Biochemist: Which surface of the target does this minibinder cover? The target is a bacterial protein containing a helix-hairpin-helix DNA-binding motif class 1 domain.

Target sequence: MPIHNANIAAVFDKIADLLEIEGANPFRVRAYRNAARTIQVLGPSLTTLLDKGQDLTRIPGIGRDLAAKIKEIIDTGQCGALEELHRRVPTALAALLKIPGLGPKRVRALYKDLGINTVAQLRRAVRDGRIRDLPGFGEKTERHILEALEAHAAGSDEAMC

Starting binder sequence: PSEDDIATFLGHVALFEQFLRERAERLAAGDEDGDEREYAEIEDAEMIRAFREIVREFLRKLA

Backbone model:
Amino acid sequence: MPIHNANIAAVFDKIADLLEIEGANPFRVRAYRNAARTIQVLGPSLTTLLDKGQDLTRIPGIGRDLAAKIKEIIDTGQCGALEELHRRVPTALAALLKIPGLGPKRVRALYKDLGINTVAQLRRAVRDGRIRDLPGFGEKTERHILEALEAHAAGSDEAMC
Amino acid sequence: PSEDDIATFLGHVALFEQFLRERAERLAAGDEDGDEREYAEIEDAEMIRAFREIVREFLRKLA
């Protein structure tokens, strides 16, 4: 299957998510998110641009490092930076991102401040009313997360690949 | 400071300018709920703090 711009953008978004969860420099995170957005709306295929010998660094927000990562993904189907982040960020913690209402910053706060890194731990904390004590986790947000967790358990959303 | 140092700094300035534009648009819209606004304020502070450190590091290279 050919590598589409959307696949490359998804890799960059995943890198940004994992970097943000581990508390990386917000400028690194923003660089990856901007690049993903740019790639998502880019008219020409990045694969086609590379086949024509075009300099990817001419794309706004795509510097030498990001261009090299785009080439790596197209050439190999993999991204070493993403693989390294997967080794550093626990899989169960990253899986919390699948819960509606939980972005990377909230996931990091749950882990850092309450030691929550699994869905089961999160469910218990929500039922105990412990997450509403965190900034940005008011009673409304806690209720939404609980509703999402109950829907997740009922529907097995992970099976809907 | 080297040409690479200047280019890196200007890249950070551009990202910070984009952040400021997005923040201004968010604040002008004014329709976020209290939980989302509180969290956005935390994210804003982190961004501002990180940029201040970038400026401090660049100024140190001027000395």
């Amino acid at each position: 299957m050919p590598i589409h711009n959307a696949n490359i953008a998804a890799v960059f978004d995943k890198i940004a998510d994992l970097l943000e969860i581990e508390g990386a420099n917000p400028f690194r995170v923003r660089a990856y998110r901007n690049a993903a957005r740019t790639i998502q709306v880019l008219g020409p295929s990045l694969t086609t641009l590379l086949d024509k010998g075009q300099d990817l660094t001419r794309i706004p927000g795509i510097g030498r490092d990001l261009a090299a990562k785009i080439k790596e993904i197209i050439d190999t189907g993999q991204c070493g930076a993403l693989e390294e982040l997967h080794r550093r960020v626990p899989t169960a913690l990253a899986a919390l991102l699948k819960i509606p209402g939980l972005g990377p910053k909230r996931v990091r706060a749950l882990y850092k401040d309450l030691g929550i890194n699994t869905v089961a731990q999160l469910r218990r904390a929500v039922r105990d009313g412990r997450i509403r004590d965190l900034p940005g986790f008011g009673e409304k947000t806690e209720r939404h997360i609980l509703e999402a967790l109950e829907a997740h358990a009922a529907g097995s959303d992970e099976a809907m690949c | 400071p080297s040409e690479d140092d200047i280019a890196t700094f200007l890249g950070h300035v551009a990202l910070f300018e984009q952040f400021l534009r997005e923040r201004a648009e968010r604040l002008a819209a004014g329709d976020e709920d209290g939980d989302e606004r509180e969290y956005a304020e935390i994210e804003d502070a982190e961004m501002i703090r990180a940029f201040r450190e970038i400026v401090r590091e660049f100024l140190r290279k001027l000395a």

Structural biologist: It covers two patches. One is helical, with the target's Pro26, Phe27, Arg30, Ala31 and Asn34. The other combines its Lys105 and Arg106 with the Pro135 to Gly138 loop and Thr141. All the structures and binding effects here come from computation, not measurement.

Biochemist: Each step alters the working design, the best binder so far. Would p.Phe19Tyr/p.Asp35Lys/p.Phe51Asn change how it binds? Phe19 grazes target Arg30, Asp35 hydrogen-bonds to target Thr141 and the Gly138 backbone, and Phe51 rests on target Phe27.

Structural biologist: Yes, it is predicted to bind far more weakly. Tyr19 settles against Arg30 and Asn51 still meets Phe27, but Lys35 lies along the loop without aspartate's hydrogen bonds. That loss may matter, though the three effects cannot be separated here.

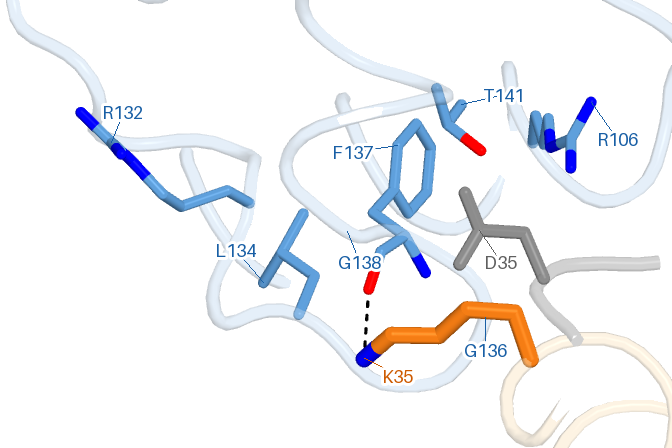
The p.Asp35Lys substitution near target Gly136, Phe137, Gly138 and Thr141, with the old side chain gray, the new one orange and target residues blue. Throughout, dashed lines are the polar contacts of just the one model drawn; only those that persist from model to model count as bonds in the text.

Biochemist: In the first helix, Glu22 forms a salt bridge with target Arg30. Will the target be held less tightly after p.Glu22Lys?

Structural biologist: Yes, much less tightly, the prediction says. Lys22 hardly reaches Arg30. Reversing the charge probably turns an attraction into a repulsion.

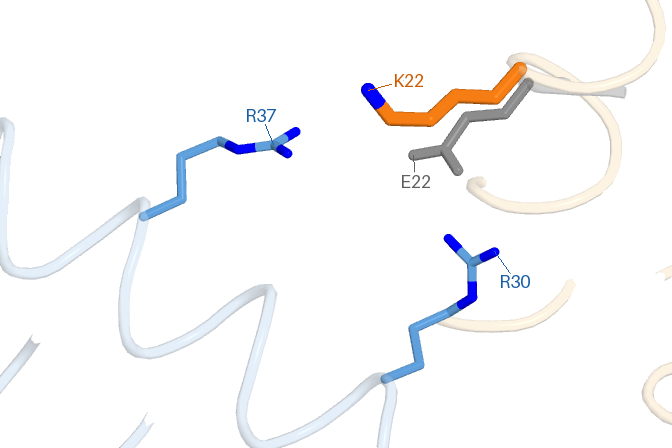
The p.Glu22Lys substitution with target Arg30 and Arg37.

Biochemist: Imagine p.His12Ala/p.Tyr39Glu/p.Met47Phe. His12 touches target Phe27, Met47 covers target Pro26 and Phe27, and Tyr39 lies against target Lys105, Arg106 and Gly136, hydrogen-bonding to the backbone of the first two. How would affinity compare?

Structural biologist: Predicted affinity is lower. Ala12 and Phe47 keep the old partners, and Phe47 adds Arg30. Glu39 pairs with Arg106, but binder Glu36 loses its bridge to that arginine, so the new charge may merely replace an existing interaction.

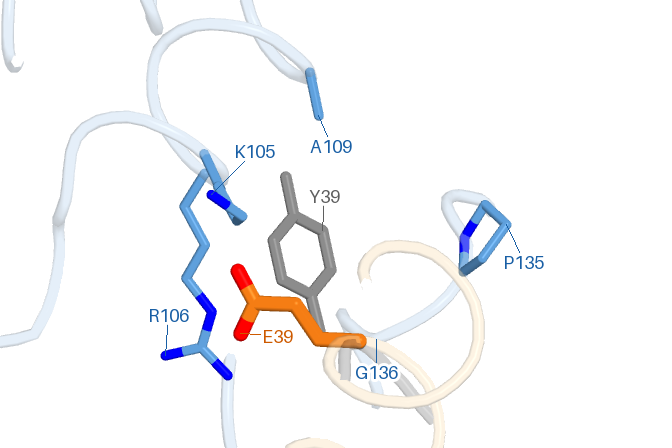
The p.Tyr39Glu substitution near target Lys105, Arg106 and Gly136.

Biochemist: Would p.Phe51Leu, in the second helix where it meets target Phe27, make a difference?

Structural biologist: No, computed binding is essentially unchanged. Leu51 also sits against Phe27, which suggests that an aromatic ring is dispensable here. We keep the starting design.

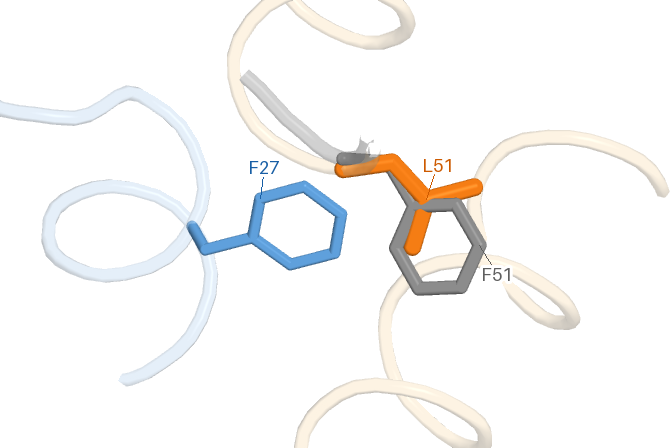
The p.Phe51Leu substitution beside target Phe27.

Biochemist: Will p.Phe19Val/p.Asp35Leu/p.Met47Arg loosen the grip? The old residues meet the target at Arg30, the loop and the Pro26 and Phe27 pair, respectively.

Structural biologist: Yes, a large loss is predicted. No reliable pose emerges, so I can only infer why: leucine cannot make aspartate's side-chain hydrogen bonds, and arginine brings charge to a hydrophobic patch.

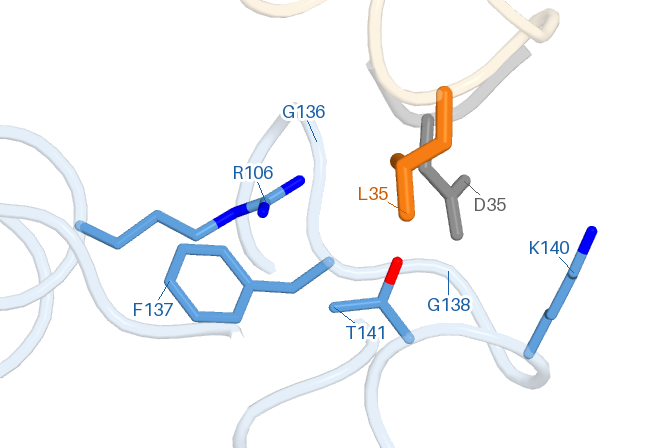
The p.Asp35Leu substitution laid onto the earlier pose, near target Gly136, Gly138 and Thr141.

Biochemist: Picture p.Leu15Phe/p.Glu36Pro/p.Tyr39His. Leu15 nestles among target Phe27, Arg30 and Ala31, while Glu36 and Tyr39 both engage target Arg106. What happens to affinity?

Structural biologist: It is expected to be far lower, and the binder's placement becomes uncertain. Phenylalanine could crowd the site, and proline removes a charge and could disturb the second helix, but no single cause is established.

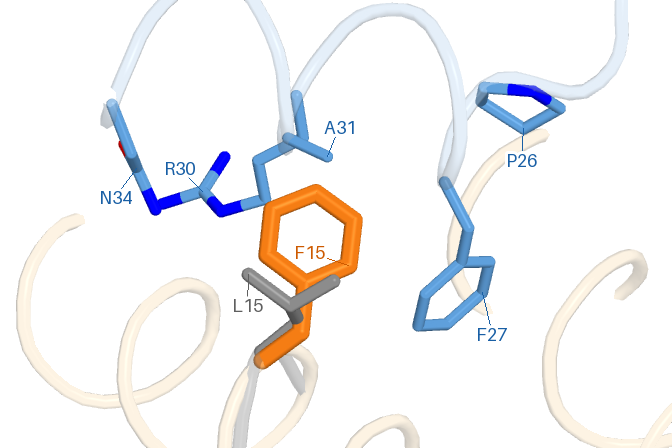
The p.Leu15Phe substitution laid onto the earlier pose, near target Phe27, Arg30 and Ala31.

Biochemist: Would p.Gln18Phe/p.Glu43His/p.Glu53Gln alter binding? Gln18 hydrogen-bonds to target Asn34, Glu43 touches target Lys105 near the like-charged target Glu20, and Glu53 has no lasting contact.

Structural biologist: Yes, modelled binding is much weaker, with no trustworthy pose to inspect. Phenylalanine cannot reproduce the hydrogen bond to Asn34, which is one possible explanation.

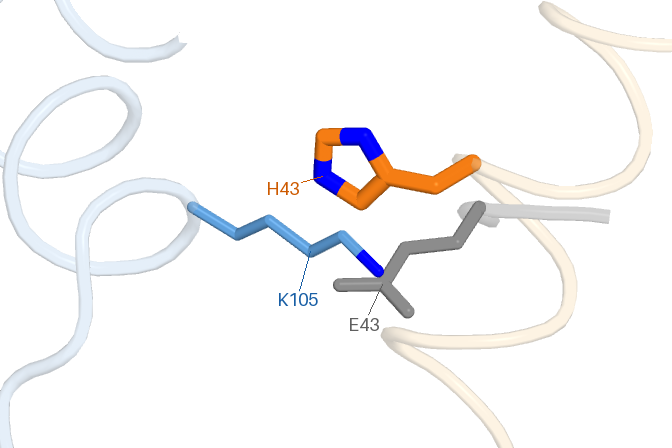
The p.Glu43His substitution beside target Lys105.

Biochemist: Will binding be looser after p.Asp35Glu/p.Glu46Asp/p.Ile54Met? Asp35 holds the target loop, Glu46 pairs with target Lys105, and Ile54 touches target Phe27.

Structural biologist: Yes, looser in the prediction. Asp46 and Met54 keep their partners, while Glu35 shifts its backbone hydrogen bonds to target Glu139, Lys140 and Thr141. Binder Tyr39 loses its hydrogen bond to Lys105. Side-chain length may matter, but these contacts do not clearly explain the decline.

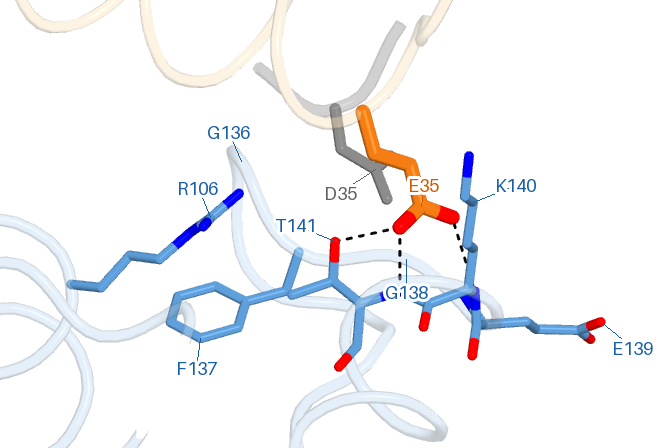
The p.Asp35Glu substitution near target Gly138, Glu139, Lys140 and Thr141.

Biochemist: Suppose the only difference is p.Asp35Glu/p.Tyr39Asp/p.Glu43His, along the helical face that meets the target's loop, Lys105 and Arg106. How does affinity compare?

Structural biologist: Computed affinity is far lower. None of the new residues keeps a stable contact, and binder Glu36 and Glu38 lose target Arg106 and Pro135, respectively. This stretch seems to disengage, perhaps because it loses its fit at the loop and tyrosine's broad surface together.

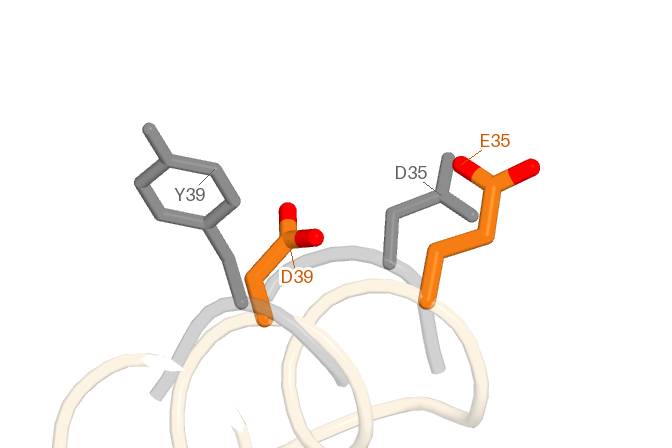
The p.Asp35Glu/p.Tyr39Asp substitutions, with the old binder laid onto the new pose and no target residue close enough to draw.

Biochemist: Would p.Asp35Arg alone change things, given aspartate's hydrogen bonds to target Gly138 and Thr141?

Structural biologist: Yes, far weaker binding is predicted. Arg35 reaches instead to the backbone of target Arg132 and Asp133. Binder Glu38 loses its hydrogen bond to target Gly136, and binder Glu46 its bridge to target Lys105. A short carboxylate probably suits the backbone NH groups where the loop enters a helix, whereas arginine cannot accept their hydrogen bonds.

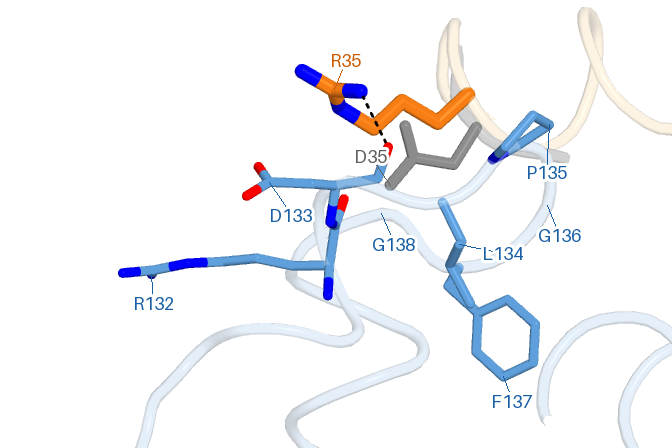
The p.Asp35Arg substitution near target Arg132, Asp133 and Gly136, with the old binder laid onto the new pose.

Biochemist: Will the target be held less firmly after p.Gln18Ile/p.Phe19Leu/p.Glu22Ala? Gln18 engages target Asn34, and the other two face target Arg30.

Structural biologist: Yes, much less firmly by the computation, which finds no dependable pose. Removing both a hydrogen-bonding amide and an acid plausibly leaves this polar edge without partners.

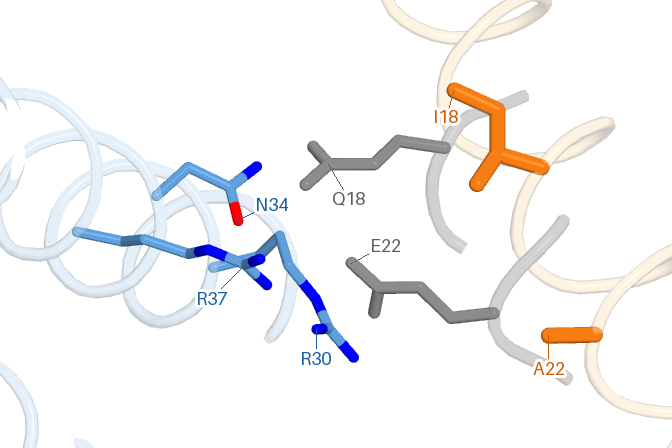
The p.Gln18Ile/p.Glu22Ala substitutions near target Arg30, Asn34 and Arg37.

Biochemist: Consider just p.Phe19Tyr, where the ring brushes target Arg30. How would affinity compare?

Structural biologist: Expected affinity is comparable, so we retain phenylalanine. Tyr19 lies more fully against Arg30, while binder Glu36 loses its bridge to target Arg106. The earlier loss involving tyrosine therefore probably came from the accompanying substitutions.

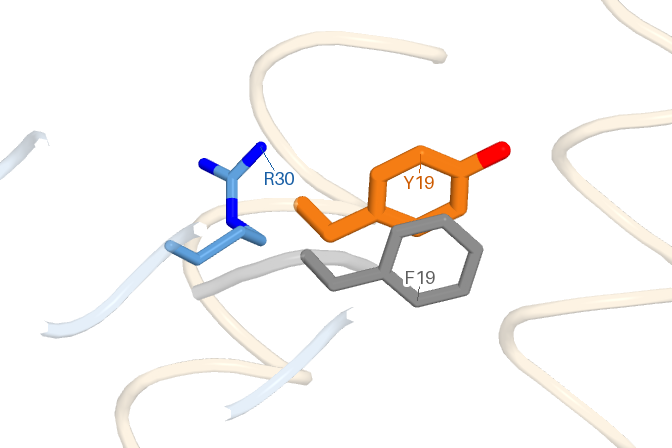
The p.Phe19Tyr substitution beside target Arg30.

Biochemist: Would p.Tyr39Leu affect binding? Tyrosine contacts target Lys105, Arg106 and Gly136, with hydrogen bonds to the backbone there.

Structural biologist: Yes, predicted binding is stronger, and this becomes the working design. Leu39 fits against Arg106 and Gly136 without those hydrogen bonds, and binder Phe19 now rests on target Arg30. A compact hydrophobic group may suit the space beside arginine's carbon chain better.

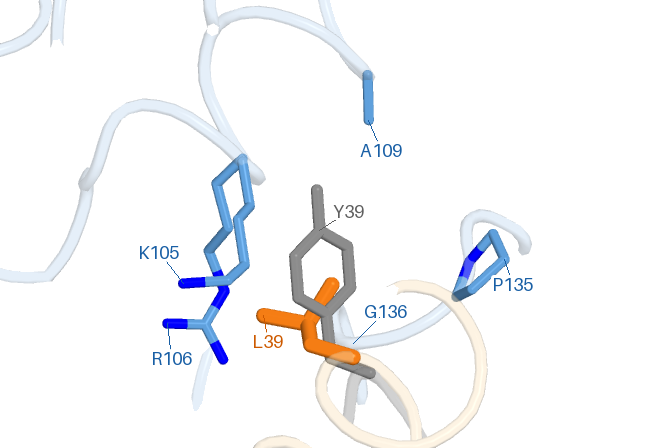
The p.Tyr39Leu substitution near target Lys105, Arg106 and Gly136.

Biochemist: Leu15 now touches target Phe27, Arg30, Ala31 and Asn34. Will p.Leu15Gly weaken the hold?

Structural biologist: Yes, greatly, according to the model. Gly15 only skims Phe27, and binder His12 loses that ring too. Glycine probably leaves a cavity and makes the helix less stable.

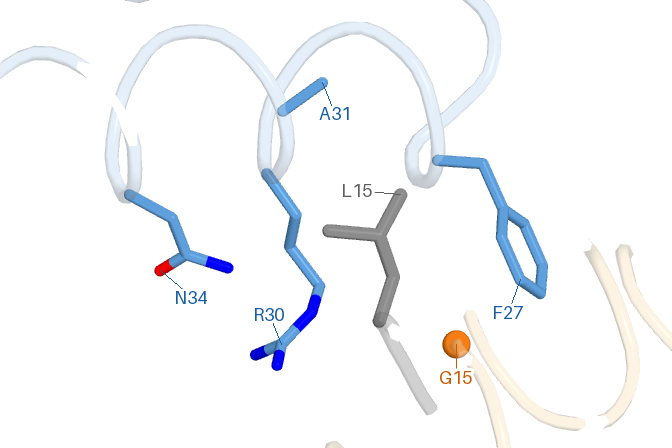
The p.Leu15Gly substitution near target Phe27, Arg30, Ala31 and Asn34.

Biochemist: Imagine p.Glu53Gln alone, at a position with no persistent target contact. Where would affinity stand?

Structural biologist: Roughly unchanged in the prediction. Gln53 also stays clear of the target, so its charge seems unimportant, despite small contact losses along the binder's first helix. Glutamate stays.

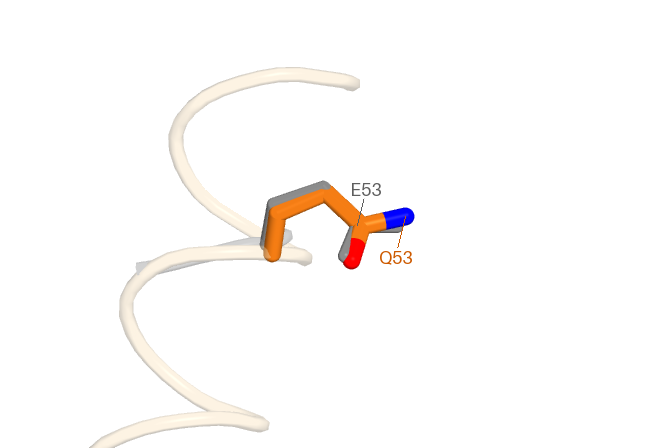
The p.Glu53Gln substitution, with no target residue close enough to draw.

Biochemist: Leu39 sits against target Arg106 and Gly136. Would p.Leu39Phe bind any differently?

Structural biologist: Yes, more weakly, as modelled, so leucine stays. Phe39 keeps both partners and adds target Lys105, but more contact need not mean a better fit. Since tyrosine also trails leucine, an aromatic ring may be too bulky or rigid here.

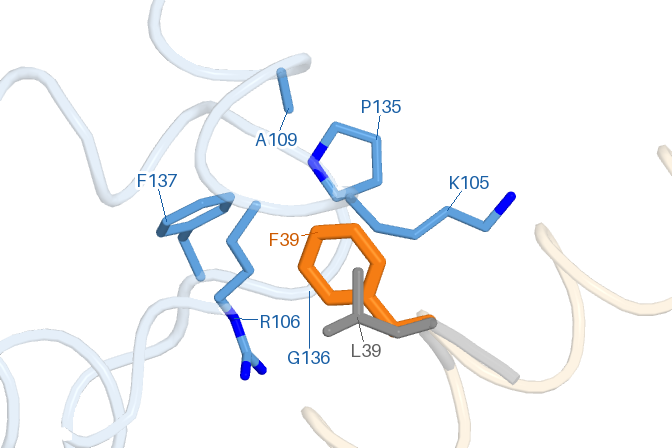
The p.Leu39Phe substitution near target Lys105, Arg106 and Gly136.

Biochemist: Ile42 leans on target Pro135. Will binding be less tight after p.Ile42Leu?

Structural biologist: No, it is predicted to be about as tight. Leu42 covers the same proline, so either branching pattern apparently serves. We keep isoleucine.

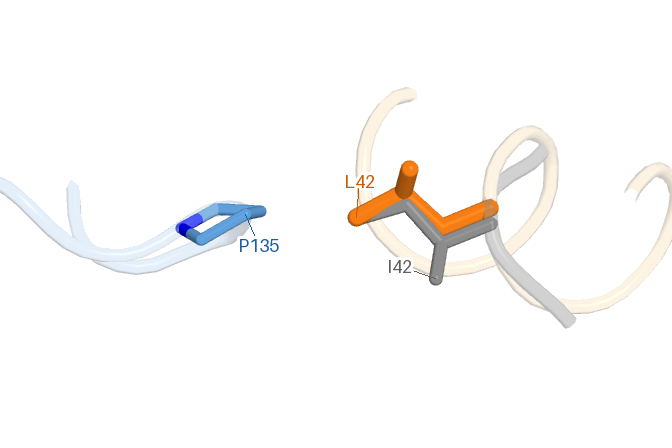
The p.Ile42Leu substitution beside target Pro135.

Biochemist: Picture p.His12Asn/p.Glu17Arg/p.Glu43His. His12 touches target Phe27, Glu17 has no regular partner, and Glu43 meets target Lys105 near target Glu20. How would affinity compare?

Structural biologist: Predicted affinity is higher, and all three are carried forward. Asn12 still touches Phe27, Arg17 makes no steady contact, and His43 hydrogen-bonds to Lys105. Removing an acid near Glu20 may ease repulsion. However, His43 also appears in two much poorer combinations and is never tested alone, so the gain belongs to the set.

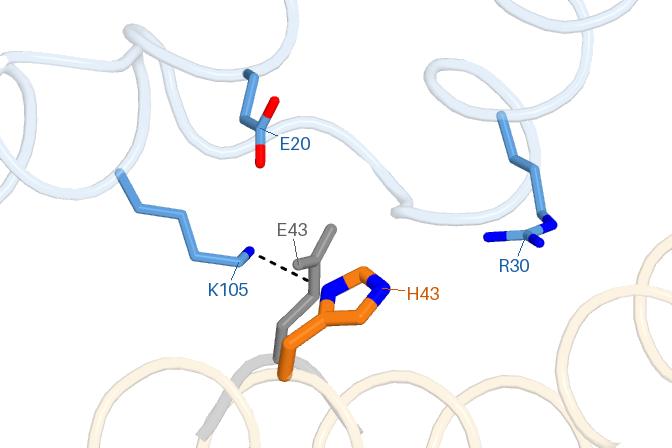
The p.Glu43His substitution near target Glu20, Arg30 and Lys105.

Biochemist: Which design is best overall?

Structural biologist: The one carrying p.His12Asn/p.Glu17Arg/p.Tyr39Leu/p.Glu43His. Its interface is confidently modelled, and it is predicted to bind far better than the start.

Final binder sequence: PSEDDIATFLGNVALFRQFLRERAERLAAGDEDGDERELAEIHDAEMIRAFREIVREFLRKLA

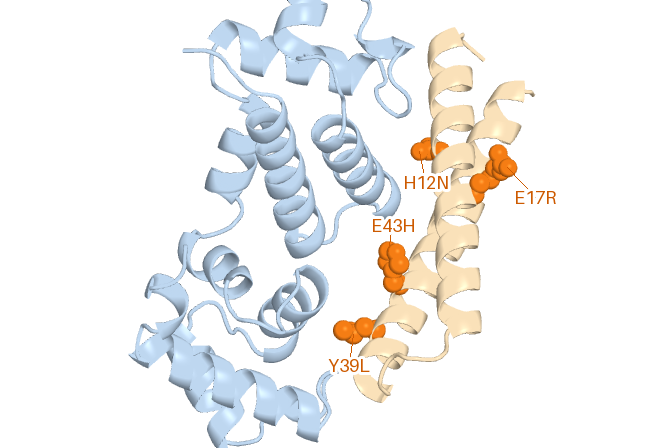
The whole final complex, with the target pale blue, the binder pale orange and side chains that differ from the start as orange spheres.

Biochemist: What does this target want from a binder?

Structural biologist: The predictions favor a hydrophobic cover for target Phe27 and its neighbors, supplied by binder Leu15, Phe16, Met47, Ala50, Phe51 and Ile54. Beside it, they favor an acid at binder position 22 for target Arg30, and perhaps Gln18 for target Asn34.

At the other patch, they favor binder Asp35 against target Gly138 and Thr141, a compact hydrophobic Leu39 against target Arg106 and Gly136, and isoleucine or leucine at 42 on target Pro135. Binder Glu36 and Glu46 complement the basic residues there, and His43 fits in combination with Asn12 and Arg17. Binder positions 19, 51 and 53 tolerate conservative substitutions.

The predictions argue against positive charge at binder positions 22 and 35, glycine at 15, and an aromatic ring in place of Leu39.